Designing a minibinder against an HxlR-type helix-turn-helix protein

The target was an HTH hxlR-type domain-containing protein from Actinomycetota, a member of a family of DNA-binding proteins. Its binding site combined helix surfaces and strands with a proline-rich loop.

Target sequence: MAEAPKIEWCPAIASLQKVVGGKWKIEILFYVALAEVRHFGQLKRCLHGVSDSTLSKQLRELVADDFLERVDYGEVPPRVEYRLTRRGESFKPLIQAMWDWSEAEFEFSRAEAAQMRAARDELGIPQVR

Starting binder, 63 residues in four helices: STEEALKEQLRKAGSKKEMRRVIESFVDYGDHDEMVKVIKRLIPKVKDPDARRVLEVVLEEIQ

Predicted complex (target, then binder):
């Protein structure tokens, strides 16, 4: 049998993995946090390939974990928004760091690079390099 | 109510294409779980067969 590792379990990392480990959760947090996306339909259009039921589930989980709050304005036609909680706001610098890291580490086509530059310009978030 | 508003906007829609846009707007800006329930409740109440059919198609796509 293989020997046990010196570090068998890390509660801090395990807790984070549980919250943000869903397939779409980091992208959902990115769009809500940095792109001011608020509505279900907007998120669905940003998250290529996500089904409605999967997106609904991931949003419920982020709300249950206190990263997002669901705000129902009670309007007709309906207006329901997803916004960062205080916990979600505290996570925003990590989302920004992930964006910066990905741009530095992965290779992108010329079209993709242009799209990323346009996104930073639109959001007023300068490129690190 | 959301159900009554959707029913009224479907009644005012002039085509199946417009009916679909109305339903999708409610889903896009509403709570997804609630909109599934609203559409399910509305289907047996709508008399226009075109509106009923579009509601059924959208429900299948979103649930």
């Amino acid at each position: 049998m293989a020997e046990a590792p010196k570090i068998e379990w890390c509660p801090a990392i395990a807790s984070l993995q549980k919250v943000v480990g869903g397939k779409w959760k980091i992208e959902i947090l990115f769009y809500v946090a940095l792109a001011e996306v608020r509505h279900f339909g907007q998120l669905k259009r940003c998250l290529h390939g996500v089904s409605d039921s999967t997106l609904s589930k991931q949003l419920r989980e982020l709300v249950a974990d206190d990263f997002l709050e669901r705000v129902d304005y009670g309007e007709v036609p309906p207006r329901v928004e997803y916004r960062l909680t205080r916990r979600g706001e505290s996570f925003k610098p990590l989302i920004q760091a992930m964006w910066d890291w990905s741009e530095a580490e992965f290779e992108f086509s010329r079209a993709e690079a242009a799209q990323m530059r346009a996104a930073r310009d639109e959001l007023g978030i300068p490129q690190v390099r | 109510s959301t159900e009554e508003a959707l029913k009224e906007q479907l009644r005012k829609a002039g085509s199946k294409k417009e009916m679909r846009r109305v339903i999708e707007s409610f889903v896009d800006y509403g709570d997804h779980d609630e909109m599934v329930k609203v559409i399910k409740r509305l289907i047996p109440k709508v008399k226009d067969p075109d509106a009923r059919r579009v509601l059924e198609v959208v429900l299948e796509e979103i649930q």

On the target, the helical part of the site comprised Phe40, Gly41, Asp52, Ser53, Ser56 and Arg60, with His39 in an adjoining loop. The strands contributed Arg70, Asp72, Val80 and Tyr82, and the loop between them ran through Glu75, Val76, Pro77, Pro78 and Arg79. Every structure and effect on binding described here was computed, and is a plausible guess rather than a measurement.

In the starting complex, binder Asp28 and Tyr29 hydrogen-bonded to the target's backbone, while Asp31 and Asp33 paired with target Arg70 and Arg60. Binder Thr2, Ala5 and Phe26 rested against the proline-rich loop, and His32 and Ile62 met the target's helices. Each mutant was built on, and compared with, the best design so far, called the baseline. Mutations always refer to the binder.

The first mutant, p.Asp28Leu, scored far below the baseline. In helix 2, the aspartate had made backbone hydrogen bonds with target Phe40 and Gly41 and a salt bridge with target Arg45. With leucine, no reliable complex was predicted. Losing the negative charge, or placing a greasy side chain where the backbones met, may have been responsible.

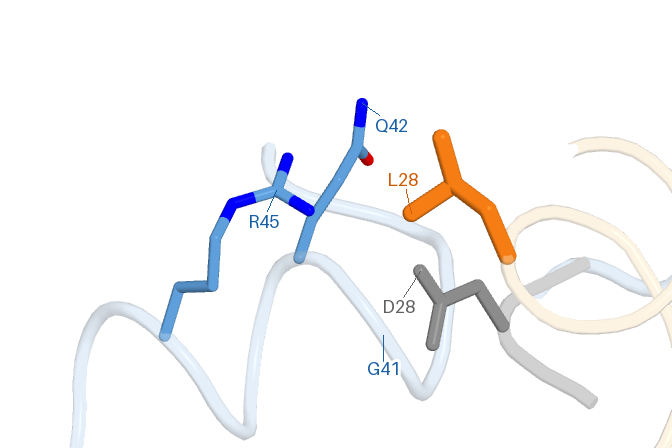
The p.Asp28Leu mutation, with the old side chain in gray, the new one in orange, and target Gly41, Gln42 and Arg45 in blue. Here and below, any dashes link polar atoms that lie close in one sampled model; the discussion ignores those that don't recur across predictions.

In the loop after helix 2, p.Gly30Ile came out far behind in the prediction. The glycine had only grazed target Phe40, Pro78 and Val80, yet the mutant could not be placed with confidence. Glycine fits tight spaces and permits turns that branched residues resist, and either property could have mattered here.

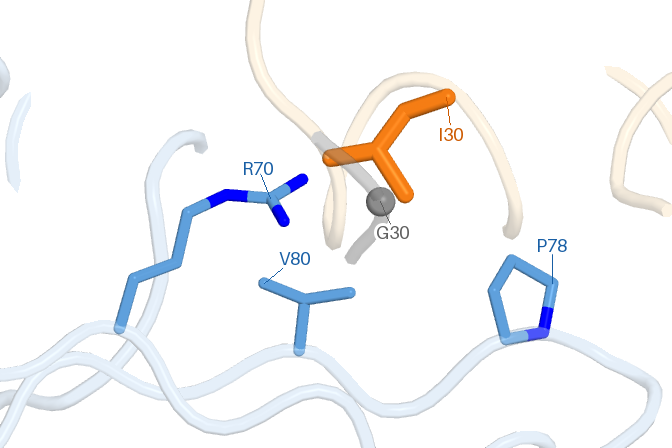
The p.Gly30Ile mutation beside target Arg70, Pro78 and Val80.

The helix 2 mutation p.Phe26Trp scored above the baseline and was carried forward. Phenylalanine had lain against target Pro77 and Pro78, and tryptophan kept these contacts while also reaching Val76. Aromatic rings stack well on proline, and the larger indole probably covered more of this nonpolar loop. The gain came even though binder Thr2 lost its contact with target Pro78.

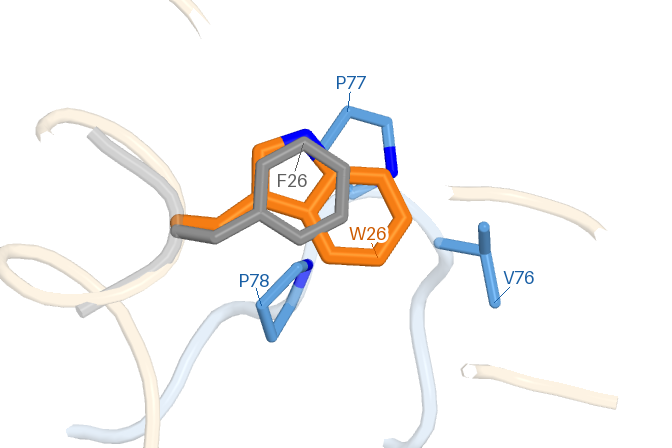
The p.Phe26Trp mutation with target Val76, Pro77 and Pro78.

With p.Thr2Leu, at the start of helix 1, the design scored about level with the baseline, which stayed in place. The threonine now had no consistent partner, and leucine merely brushed target Glu75 and Val76. Elsewhere, binder Glu34 came near the similarly charged target Asp72.

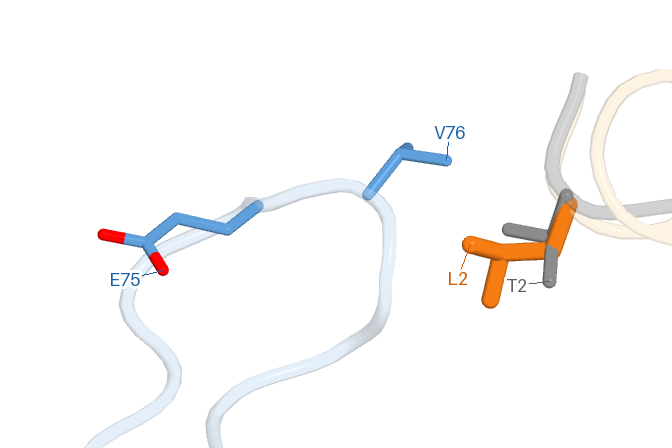
The p.Thr2Leu mutation near target Glu75 and Val76.

A mutant combining p.Trp26Val, p.Asp28Leu, p.Gly30Met and p.Asp33Tyr was far inferior by the score. No dependable binding arrangement emerged. It gave up the indole on the target's proline-rich loop, the loop glycine, and the Asp33 side chain that had bonded to target Ser56 and Arg60. Since p.Asp28Leu had been very damaging alone, the cost of the other mutations could not be judged.

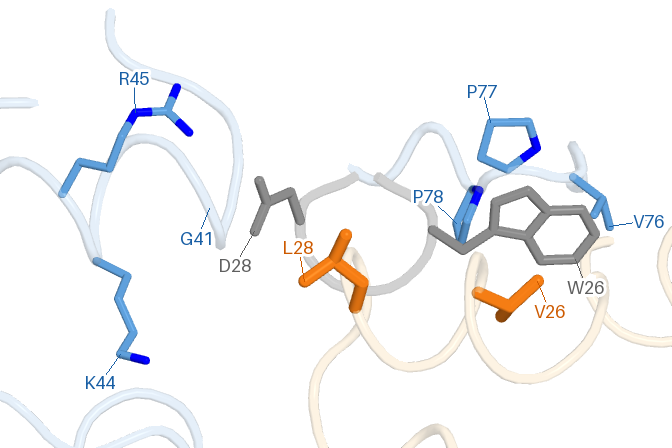
The p.Trp26Val and p.Asp28Leu mutations with target Gly41, Arg45, Val76, Pro77 and Pro78.

Next, p.Val27Ile in helix 2 came out ahead in the prediction and joined Trp26 in the baseline. Valine had scarcely reached target Phe40, whereas isoleucine packed against it. The extra carbon probably filled a small gap beside the aromatic ring while preserving the branched, nonpolar character of the position.

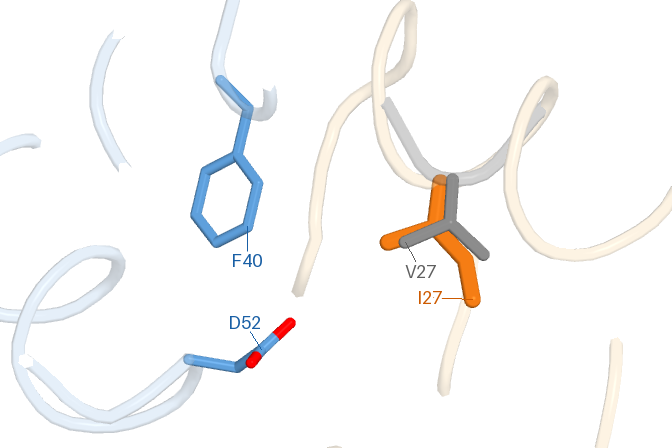
The p.Val27Ile mutation beside target Phe40 and Asp52.

Tried on this new baseline, p.Thr2Leu again scored about the same and was not kept. Where threonine had made no lasting contact, leucine skimmed target Glu75, Val76 and Pro78. Such glancing contacts presumably buried too little surface to matter.

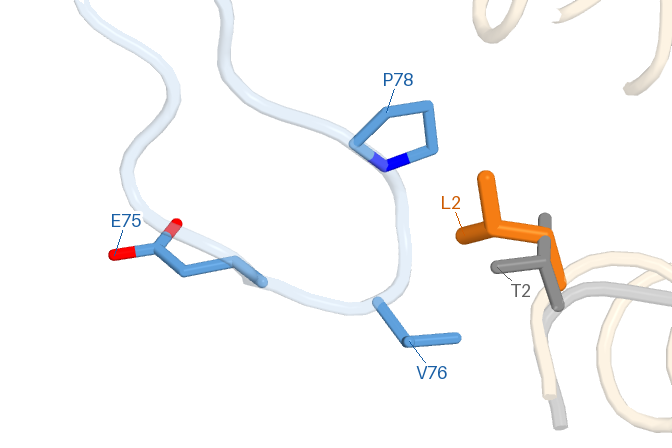
The p.Thr2Leu mutation with target Glu75, Val76 and Pro78.

The combination of p.Thr2Leu, p.Glu24Gln, p.His32Phe and p.Lys37Arg was superior by the score, and all four mutations entered the baseline. In helix 3, histidine had packed against target Phe40, Asp52 and Ser56 and hydrogen-bonded to Ser56. Phenylalanine kept the packing without the hydrogen bond, and its less polar ring may have suited target Phe40 better. Binder Leu2 touched the target only lightly, and positions 24 and 37 had no regular contact before or after. Phe32 was thus the likeliest contributor, although it was never tested alone.

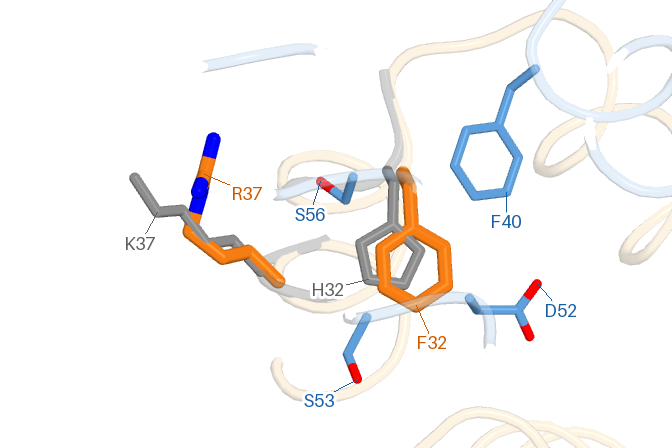
The p.His32Phe and p.Lys37Arg mutations, with target Phe40, Asp52, Ser53 and Ser56.

Together, p.Ile27Ala, p.Asp28Leu, p.Phe32Ile and p.Asp33Glu scored far below the baseline. In that baseline, binder Ile27 lay only lightly on target Phe40, and Asp28 retained its backbone bonds but no longer showed the salt bridge to target Arg45. The mutant altered these residues, the Phe32 ring and the acid facing target Arg60 all at once. It yielded no trustworthy complex, and Leu28 alone could have accounted for that.

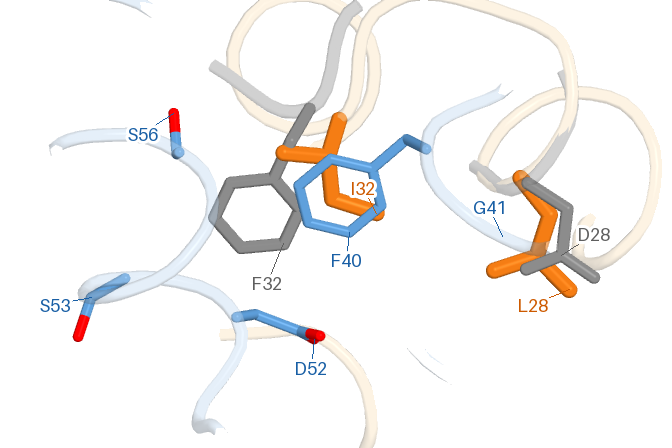
The p.Asp28Leu and p.Phe32Ile mutations with target Phe40, Gly41, Asp52 and Ser56.

The mutant carrying p.Leu2Ile, p.Asp28Met, p.Gly30Tyr and p.Met35Val came out far behind in the prediction. Its position on the target was uncertain, so no new contacts could be read. Binder Leu2 and Met35 had been marginal at the target's proline-rich loop. Suspicion therefore fell on positions 28 and 30, each already sensitive to a single replacement.

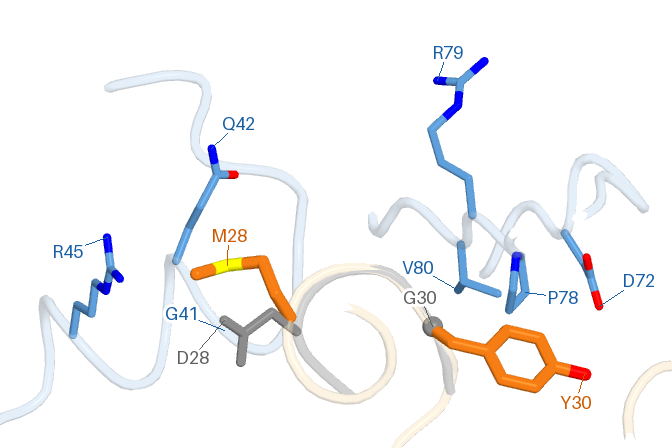
The p.Asp28Met and p.Gly30Tyr mutations with target Gly41, Arg45, Pro78 and Val80.

In helix 1, p.Lys7Tyr left the score essentially unchanged and was not adopted. Neither lysine nor tyrosine engaged the target consistently, so the new ring apparently had nothing to pack against across the interface.

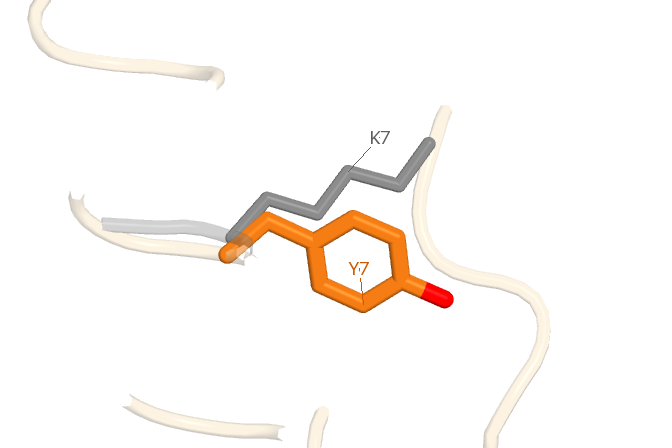
The p.Lys7Tyr mutation, with no target residue near enough to be drawn.

A mutant with p.Asp28Leu, p.Tyr29Phe, p.Phe32Tyr and p.Glu34Ala was far inferior by the score. Binder Leu28 kept the backbone hydrogen bond to target Gly41 but lost the one to Phe40, suggesting that this side chain influenced how the backbones aligned. Binder Phe29 preserved the tyrosine's contacts, Tyr32 additionally reached target Ser53, and Ala34 removed a negative charge near target Asp72. Any benefit from these was evidently outweighed, most plausibly by Leu28.

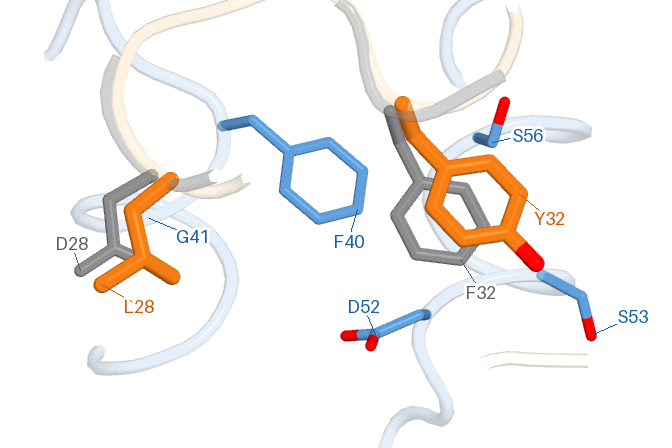
The p.Phe32Tyr and p.Asp28Leu mutations with target Phe40, Gly41, Asp52, Ser53 and Ser56.

On its own, p.Tyr29Phe scored roughly even with the baseline, and tyrosine was retained. At the end of helix 2, either ring lay against target His39 while the backbone bonded to target Val80. The hydroxyl thus seemed dispensable, and its removal was unlikely to explain the preceding result.

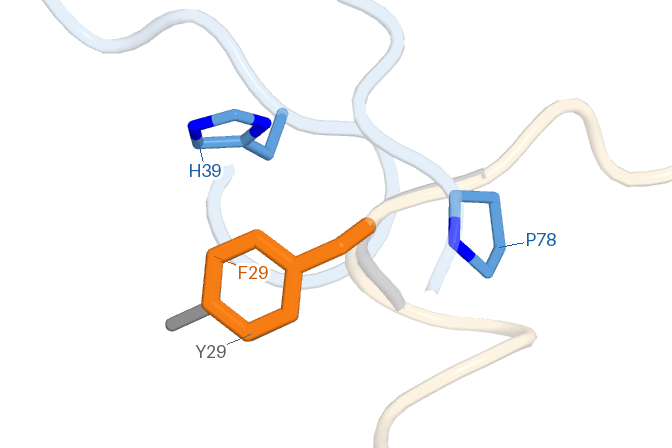
The p.Tyr29Phe mutation beside target His39 and Pro78.

The set p.Gln9Leu, p.Tyr29Asp, p.Val38Ile and p.Glu60Ser came out about level in the prediction and was not carried forward. Binder Asp29 lost the packing on target His39 but held the backbone bond to Val80. Binder position 9 lost a faint contact with target Pro77, and positions 38 and 60 remained without steady partners. Meanwhile, binder Leu2 settled onto target Val76, and binder Gln63 gained a backbone hydrogen bond to target Ser53. Either the ring at position 29 mattered little or these gains offset its loss.

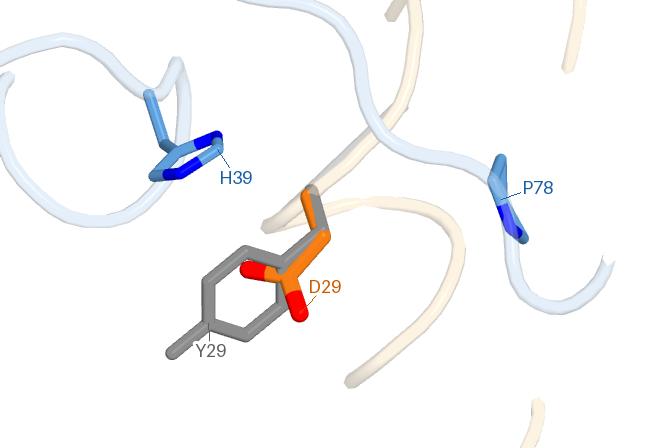
The p.Tyr29Asp mutation beside target His39 and Pro78.

The charge reversal p.Arg11Glu in helix 1 was comparable by the score, and the baseline stood. Neither side chain had a stable contact with the target, which probably explained the indifference to charge.

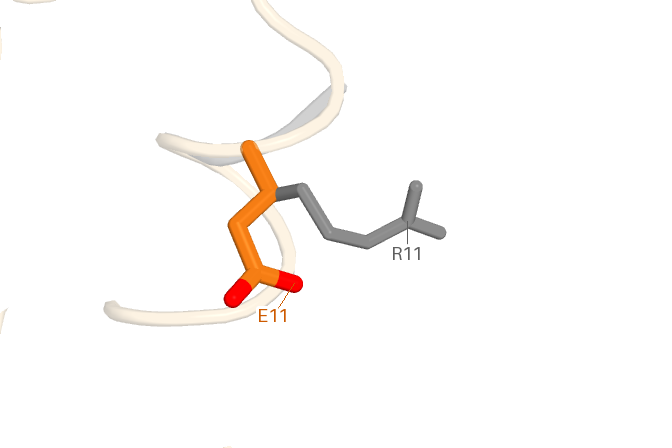
The p.Arg11Glu mutation, with no target residue within drawing range.

With p.Leu2Met, p.Asp28Lys, p.Asp33Arg and p.Glu34Asn, the design scored far below the baseline. Binder Lys28 preserved the backbone bonds but brought a positive charge near target Arg45. Binder Arg33 gave up the hydrogen bond to target Ser56 and pressed a like charge against Arg60, formerly its salt-bridge partner. Repulsion from these arginines was the likely problem. Packing of binder Met2 on target Pro78 and removal of the acid near target Asp72 did not compensate.

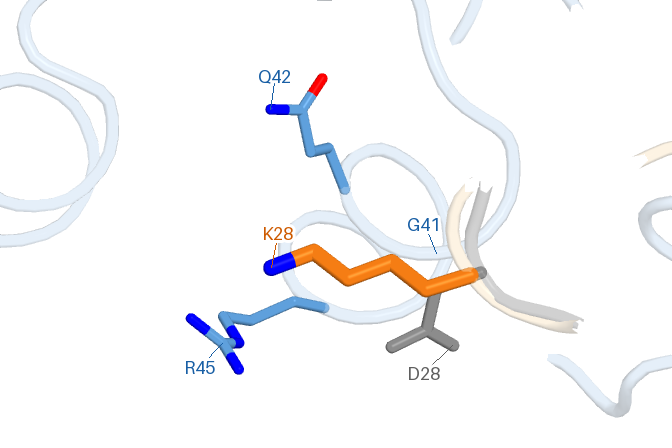
The p.Asp28Lys mutation with target Gly41, Gln42 and Arg45.

Combining p.Ile27Gln, p.Asp31Trp, p.Glu34Arg and p.Ile62Lys gave a mutant that came out far behind in the prediction. No convincing complex was found. In the binder's loop, Asp31 had formed a salt bridge with target Arg70, which bulky, neutral tryptophan could not replace. The isoleucines beside target Phe40 and Asp52 also became polar, and the charge near target Asp72 was reversed. The lost salt bridge was a plausible cause, but the effects could not be separated.

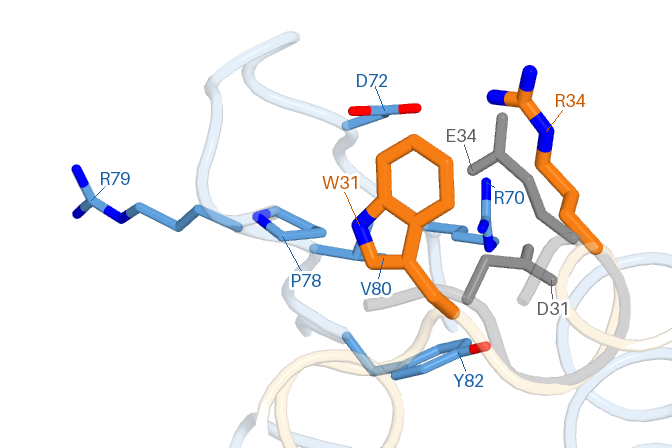
The p.Asp31Trp and p.Glu34Arg mutations with target Arg70, Asp72, Arg79 and Tyr82.

The mutant bearing p.Ile27Leu, p.Asp28Phe, p.Tyr29Glu and p.Phe32Asn was inferior by the score. Binder Phe28 spread over target Gly41, Gln42 and Arg45 but lost the backbone bond to Phe40. Binder Leu27 made only light contacts, while Glu29 and Asn32 kept their predecessors' partners. The missing bond and the smaller, polar residue at position 32 may both have hurt, and the added packing perhaps made the loss milder than in other mutants lacking Asp28.

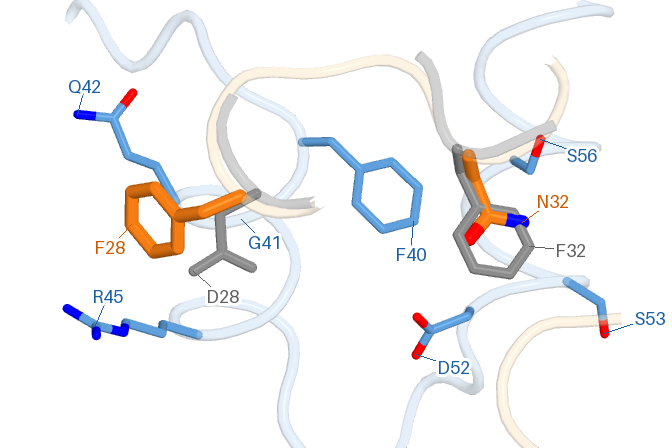
The p.Asp28Phe and p.Phe32Asn mutations with target Phe40, Gly41, Gln42, Arg45, Asp52 and Ser56.

The best design overall carried p.Thr2Leu, p.Glu24Gln, p.Phe26Trp, p.Val27Ile, p.His32Phe and p.Lys37Arg. It scored far above the starting binder, and its interface was predicted with confidence.

Final sequence: SLEEALKEQLRKAGSKKEMRRVIQSWIDYGDFDEMVRVIKRLIPKVKDPDARRVLEVVLEEIQ

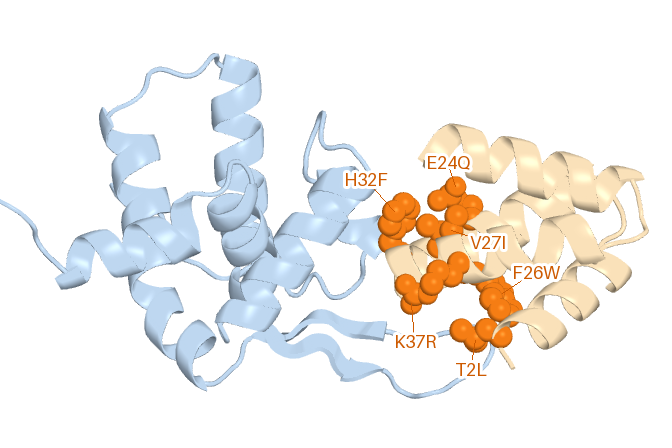
The whole final complex, with the target in pale blue, the binder in pale orange and the side chains that differ from the start as orange spheres.

For this target, the predictions favored an interface carried mainly by binder positions 26 to 33, with Ala5 and Ile62 packing at its edges. They preferred tryptophan at 26 over the target's Val76, Pro77 and Pro78, and isoleucine at 27 beside target Phe40. Phenylalanine at 32, also against Phe40, was favored as part of a combination. Binder position 29 kept its backbone bond to target Val80 with several side chains, and single mutations at 2, 7 and 11 made little difference.

The predictions also favored keeping aspartate at binder position 28, with its backbone bonded to target Phe40 and Gly41, and glycine at 30. Aspartates at 31 and 33 complemented target Arg70 and Arg60, though the evidence for them came only from combined mutations. For predicted binding, the changes to avoid were replacing Asp28, adding bulk at Gly30 and, probably, facing the target's arginines with positive or bulky neutral side chains in place of acids.